Researcher: The target is an HTH luxR-type domain-containing protein from an unclassified Mesorhizobium, possibly just one domain of it: MLFAQSTIFGANGCGAETMERPPIEEIPNLSTRERECILWTARGKSSWEMGKILNISENTVNFHMKNVMRKLGAGSRTVAAIKAVSFGILELEEVVTATELSSGDD

The starting design is a 72-residue minibinder: PSEEEKRKRFKTFVLEIARLLRKDADEDVIREFKKLVEKYGHIGMIDEAIEWAKEEGNDYLADFLKKVRDLQ

Predicted complex (target, then binder):
């Protein structure tokens, strides 16, 4: 009986009281490739560059990015990248740790 | 991490966001970026980031950061 927890309580929440409820902040489940693509997007890479880095076609990168944007509710790659950090999918440190983003070397 | 390292990481992040902007940032980008800056407690550094952008000759980034600062 200890597992007879009242999961059914959820059915009692008709939602009227949560009219202004915050968005469900559950972290979207990104595949390994999707996470890699959004990470490199946040680091400023194009689809072509990501294809080179990940050894996949540019079209495959675009497919992953479409899925990421859909999962994050983002209308652009830039918004998706920002949301990925906000949701905790990416840590700010890992986005900026790539100091090899040749911002002055090349 | 030290305060200097946090500042460098924030500056780097701001510069990487600028690479994503390319042209005009739309309102959604500005709003989401402001939320992120507020979440990490770096909003007080926005004026410093504007000066960094001007020193690098990146007026585009400086204008973006002003829009983030001024967003209400």
């Amino acid at each position: 009986m200890l597992f007879a927890q009242s999961t059914i309580f959820g059915a009692n929440g008709c939602g009227a009281e949560t009219m202004e409820r915050p968005p469900i902040e559950e972290i979207p489940n990104l595949s390994t490739r999707e996470r890699e693509c959004i990470l490199w997007t946040a680091r400023g890479k194009s689809s072509w560059e990501m294809g080179k880095i990940l050894n996949i076609s540019e079209n495959t990168v675009n497919f992953h990015m479409k899925n990421v944007m859909r999962k994050l509710g983002a209308g652009s790659r830039t918004v998706a990248a920002i949301k990925a950090v906000s949701f905790g999918i990416l840590e700010l440190e890992e986005v900026v740790t790539a100091t090899e983003l040749s911002s002055g070397d090349d | 991490p030290s305060e200097e390292e946090k500042r460098k990481r924030f500056k780097t992040f701001v510069l990487e966001i600028a690479r994503l902007l390319r042209k005009d940032a739309d309102e959604d980008v500005i709003r989401e970026f402001k939320k992120l800056v507020e979440k990490y407690g770096h909003i007080g550094m926005i004026d410093e980031a504007i000066e960094w952008a001007k020193e690098e000759g990146n007026d585009y980034l400086a204008d973006f950061l002003k829009k983030v600062r001024d967003l209400q």

Where does it sit?

Modeller: Its first two helices cover a largely hydrophobic helical surface formed by target T78, V79, I82, V85, L92 and V96. All structures and affinity changes here are computed predictions, unconfirmed by measurement.

Researcher: What does K39H do, on the binder's second helix?

Modeller: It is expected to leave affinity about the same. Lysine hydrogen-bonds to the backbone of target S86, whereas histidine finds no lasting contact, so that bond seems dispensable. The starting design remains the reference.

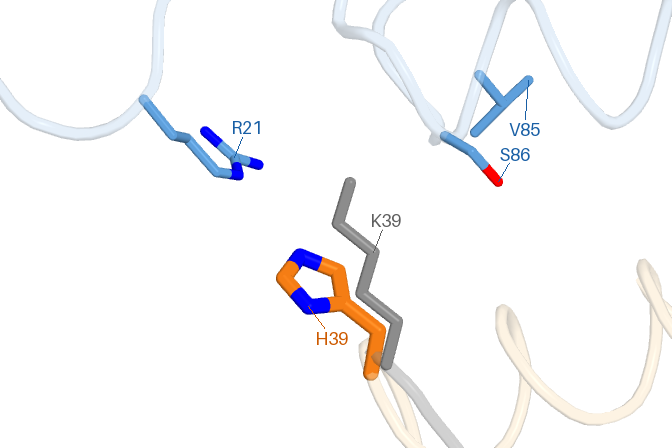
K39H near target R21, V85 and S86, with the old side chain gray, the new one orange and target residues blue. Here and below, any dashes link polar atoms that lie close in one sampled model; the text counts only contacts that most of the models share.

Researcher: And E32Q, on the same helix?

Modeller: That is expected to reduce affinity, and we keep E32. Glutamate lies against target I82 and K83, so its charge may complement the lysine. The variant's placement is too uncertain to confirm this.

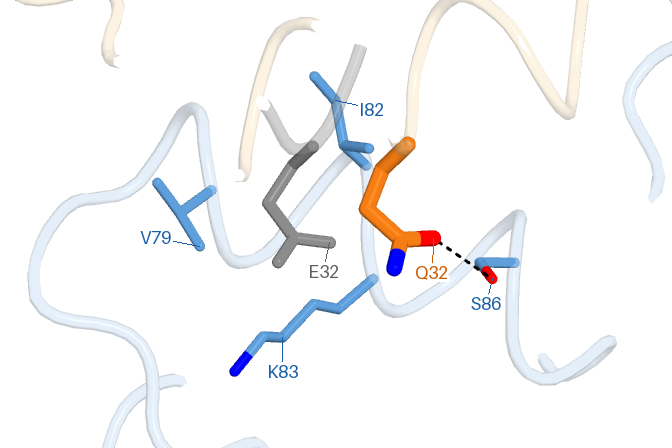
E32Q with target V79, I82, K83 and S86.

Researcher: D28Y, a turn earlier?

Modeller: Reduced affinity is predicted, so it is dropped. Aspartate only grazes target V79, and the tyrosine variant has no reliable pose, leaving the cause unclear.

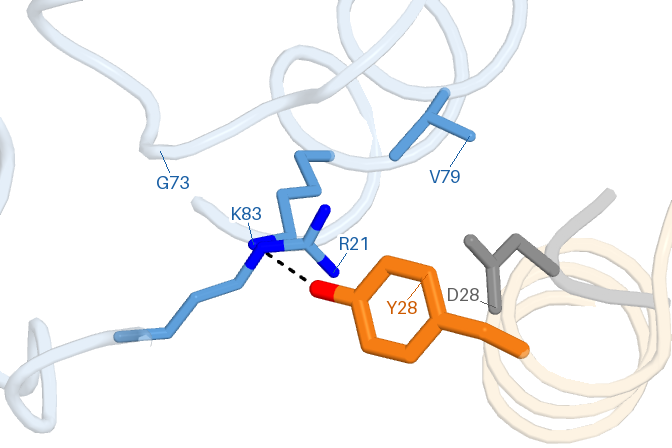
D28Y with target R21, G73, V79 and K83.

Researcher: F33Q+K39R, both on helix 2?

Modeller: The pair is expected to reduce affinity and is discarded. F33 brushes target I82 and K39 bonds to target S86. A polar residue at 33 might disturb hydrophobic packing, but without a dependable pose, neither substitution can be blamed.

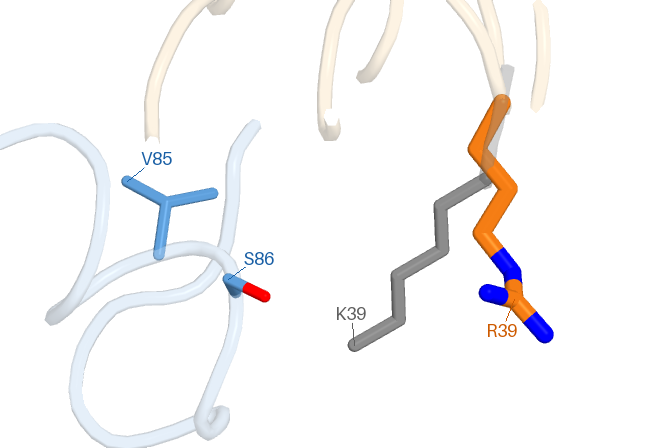
K39R with target V85 and S86, the variant overlaid on the earlier design's pose.

Researcher: L20H+Y40F, on helices 1 and 2?

Modeller: This variant is expected to enhance affinity and becomes the reference. L20 touches target T78 and bonds to it through the backbone. Histidine still touches T78, but also reaches target T41, A42 and G44, hydrogen-bonding to their backbone. Residue 40 loses its hydroxyl and its contact with target L92 while keeping V85, which binder F13 now meets too. The new hydrogen bonds are a plausible cause, though the substitutions are not separated.

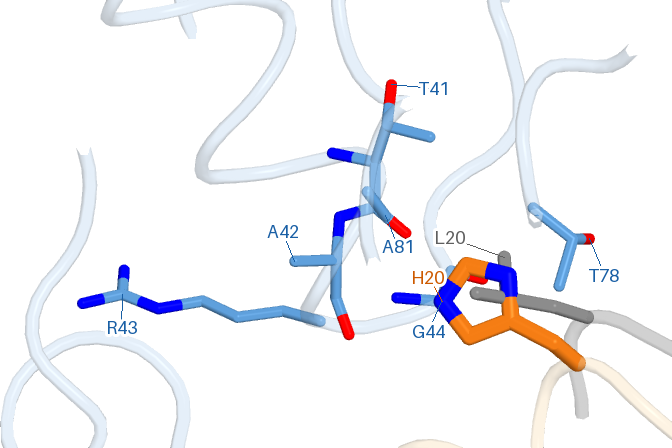
L20H with target T41, A42, R43, G44, T78 and A81.

Researcher: K8R+E16S+I17L, all on helix 1?

Modeller: Enhanced affinity is predicted, making this the reference. R8 skims target E100, where lysine had no stable partner. Serine settles against target R43, which glutamate only brushed, and L17 preserves the contact with target I82. Binder R19 gains contact with target G44, while K39 loses some with target S86. The smaller serine may allow a closer fit, but the credit belongs to the set.

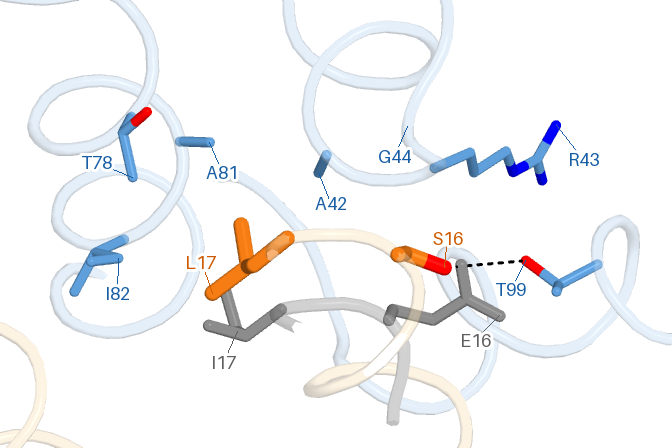
E16S and I17L with target A42, R43, G44, T78, A81, I82 and T99.

Researcher: F13Q+R19V on helix 1, with L36I on helix 2?

Modeller: Together they are expected to reduce affinity sharply, so the reference stands. F13 spans target V85, L92 and V95, whereas glutamine retains only L92. Valine forfeits R19's hydrogen bond to target G44 and salt bridge with target E49. I36 keeps target I82 but loses V85, and the binder shifts. Both hydrophobic and polar losses could contribute.

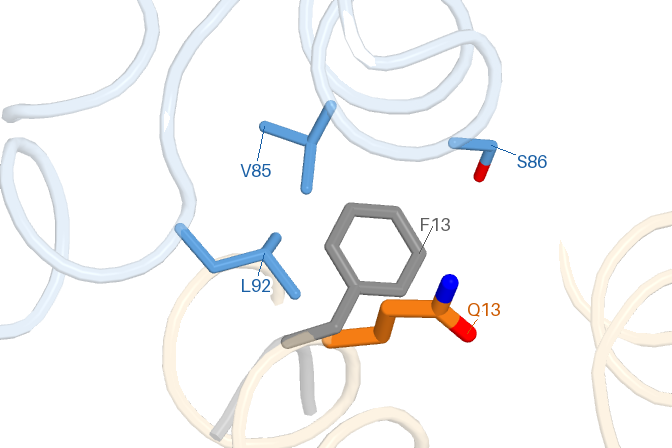
F13Q with target V85, S86 and L92, the old binder overlaid on the new pose.

Researcher: V29S, early in helix 2?

Modeller: It is expected to enhance affinity and joins the reference. Valine rests against target T78 and V79, while serine only lightly touches those two, S76 and I82. A small polar group may suit this partly polar edge, though the contacts don't establish why.

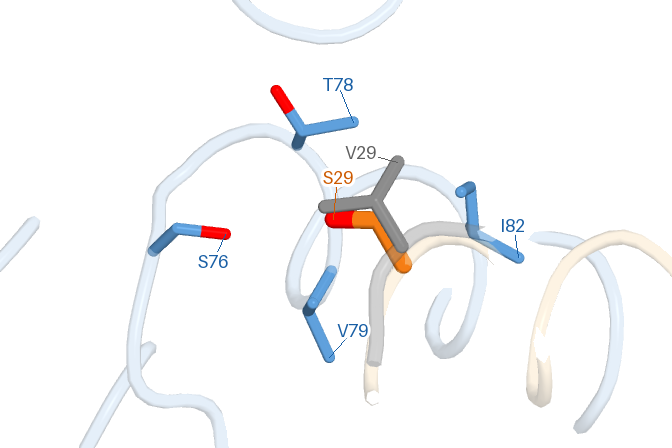
V29S with target S76, T78, V79 and I82.

Researcher: What about E32F?

Modeller: Affinity is expected to fall, so glutamate stays. The ring contacts target K83 and F87 but gives up I82, as does binder L36, although binder L21 gains target T78. Like E32Q, this removes a negative charge beside K83, suggesting that the charge matters.

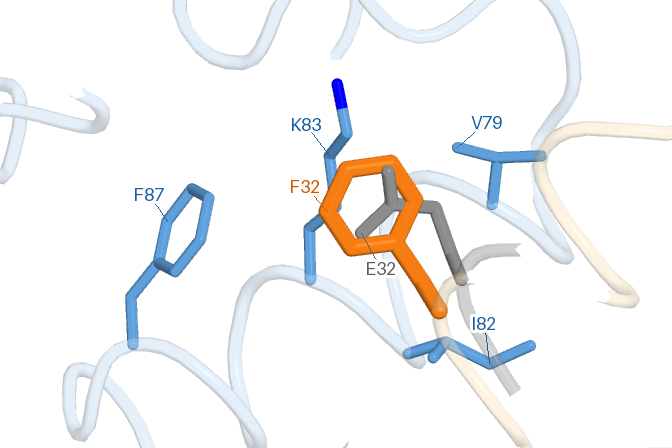
E32F with target V79, I82, K83 and F87.

Researcher: H42F, on helix 3?

Modeller: This one is expected to enhance affinity, and it is carried forward. Histidine scarcely reaches target L92, while phenylalanine sits firmly against it. A nonpolar ring is probably a better partner for that leucine.

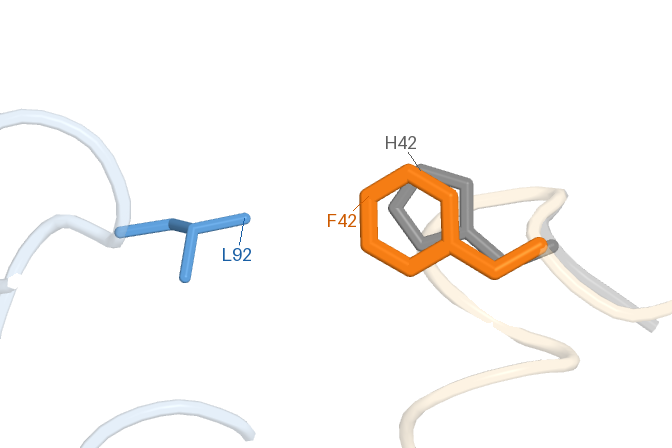
H42F with target L92.

Researcher: F13T+K39N?

Modeller: A large reduction in affinity is predicted, and neither is kept. Threonine holds target L92 but loses V85 and V95. Asparagine trades the bond to target S86 for a glancing contact with target R21. The binder shifts, losing contacts with target R43, I82 and E93. Since K39H was tolerated, I suspect position 13, without proof.

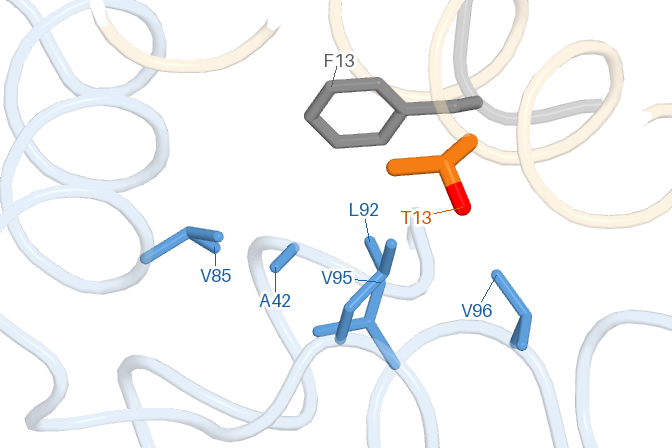
F13T with target A42, V85, L92, V95 and V96.

Researcher: R8N+T12L+F13M, along helix 1?

Modeller: These are expected to reduce affinity greatly, leaving the reference unchanged. N8 loses arginine's faint contact with target D105, and L12 meets target V96 as threonine does. Methionine reaches target L92 but not V85 or V95, and binder R9 loses packing with target E93 and V96. Hydrophobicity alone may not replace the ring's broad shape, though the other substitutions could contribute.

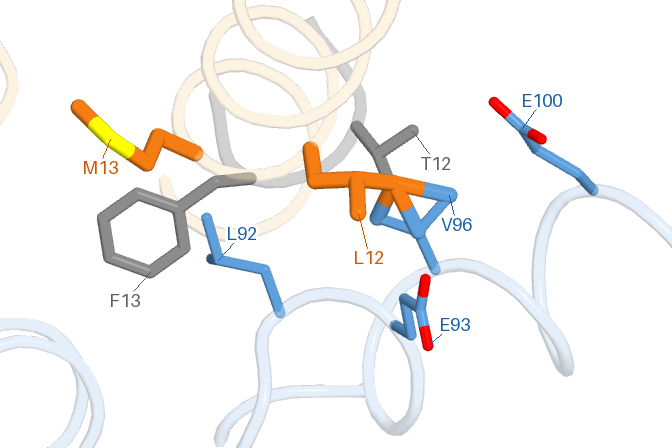
F13M and T12L with target L92, E93, V96 and E100, the old binder overlaid on the new pose.

Researcher: T12I+F13H, with D26E in the loop after helix 1?

Modeller: The expected reduction in affinity is steep, so all are dropped. I12 adds target T99 to its V96 contact, but H13 keeps only target L92, which binder F42 loses. E26 lacks aspartate's hydrogen bond to target S76. A smaller, polar ring may cover the hydrophobic patch poorly, although its effect is not isolated.

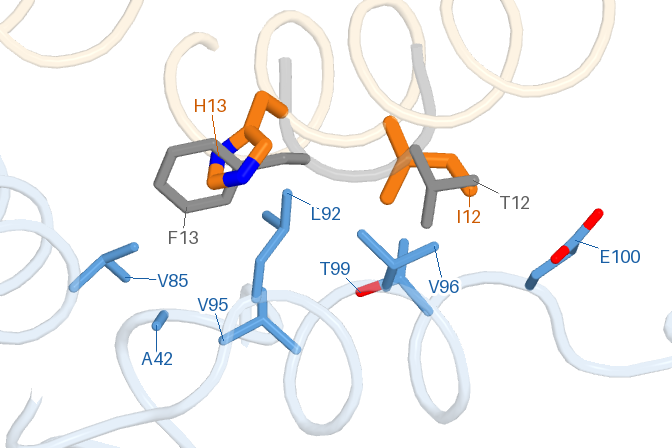
F13H and T12I with target A42, V85, L92, V95, V96, T99 and E100.

Researcher: T12A by itself?

Modeller: It is expected to reduce affinity markedly, so T12 stays. Alanine still touches target V96, and binder R19 even gains a hydrogen bond to the backbone of target G44, so the contacts don't explain the loss. This sensitivity means position 12 may also have contributed in the previous two variants.

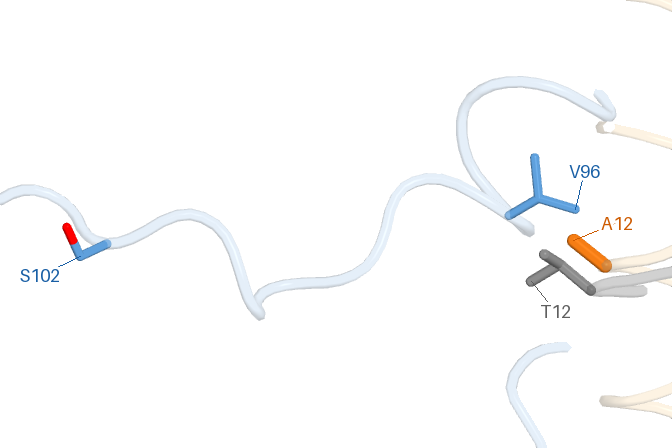
T12A with target V96 and S102.

Researcher: R9I+A18S, on helix 1?

Modeller: The pair is expected to enhance affinity and becomes the reference. Isoleucine surrenders arginine's salt bridge with target E93, keeps V96 and adds L92. Residue 18 has no persistent target contact in either form. Nonpolar packing may be worth more here than the salt bridge, though S18 could act indirectly.

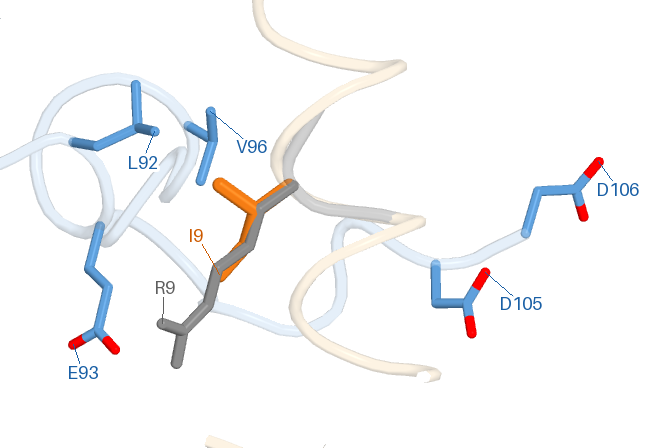
R9I with target L92, E93, V96, D105 and D106.

Researcher: H20P, with I46L on helix 3?

Modeller: Affinity is expected to drop substantially, so neither is adopted. Proline touches target G44 and makes a backbone bond to target T78, but loses histidine's hydrogen bond to target T41. Binder L17 and R19 also lose packing with target I82 and G44, respectively. Residue 46 stays off the interface, so the lost bond or proline's strain on the helix seems the likelier cause.

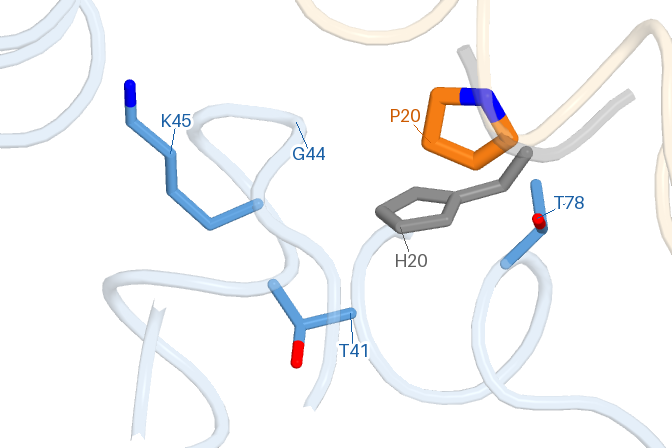
H20P with target T41, G44, K45 and T78.

Researcher: Which design is best overall?

Modeller: The one carrying K8R+R9I+E16S+I17L+A18S+L20H+V29S+Y40F+H42F. Its interface is confidently modelled, and its predicted affinity is far above the starting design's: PSEEEKRRIFKTFVLSLSRHLRKDADEDSIREFKKLVEKFGFIGMIDEAIEWAKEEGNDYLADFLKKVRDLQ

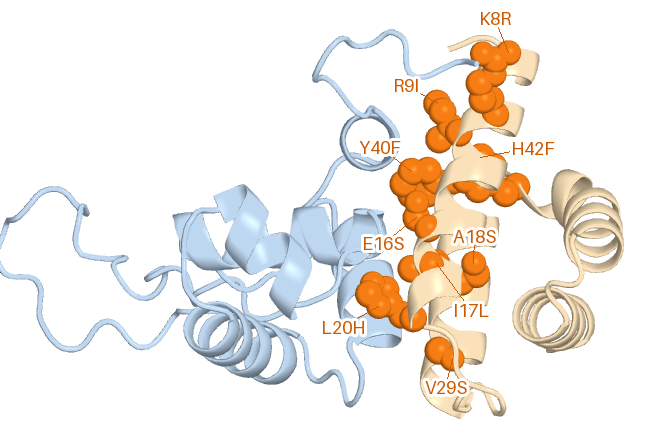
The final complex, with the target pale blue, the binder pale orange and side chains that differ from the start as orange spheres.

Researcher: What does this target want from a binder?

Modeller: The predictions favor broad hydrophobic coverage. Binder F13 spans target V85, L92 and V95, supported by I9, F40 and F42 around L92, while binder L17, F33 and L36 cover target I82. At the edges, they favor polar side chains: binder H20 bonding to the backbone of target T41, R19 paired with target E49, acidic E32 beside target K83, and small serines at binder positions 16 and 29. They also favor keeping binder T12 against target V96, while position 39 tolerates histidine.

They argue against alanine at 12, tyrosine at 28 and removing the charge at 32. Replacing F13 or putting proline at 20 also looks costly, although those substitutions appear only in combination with others.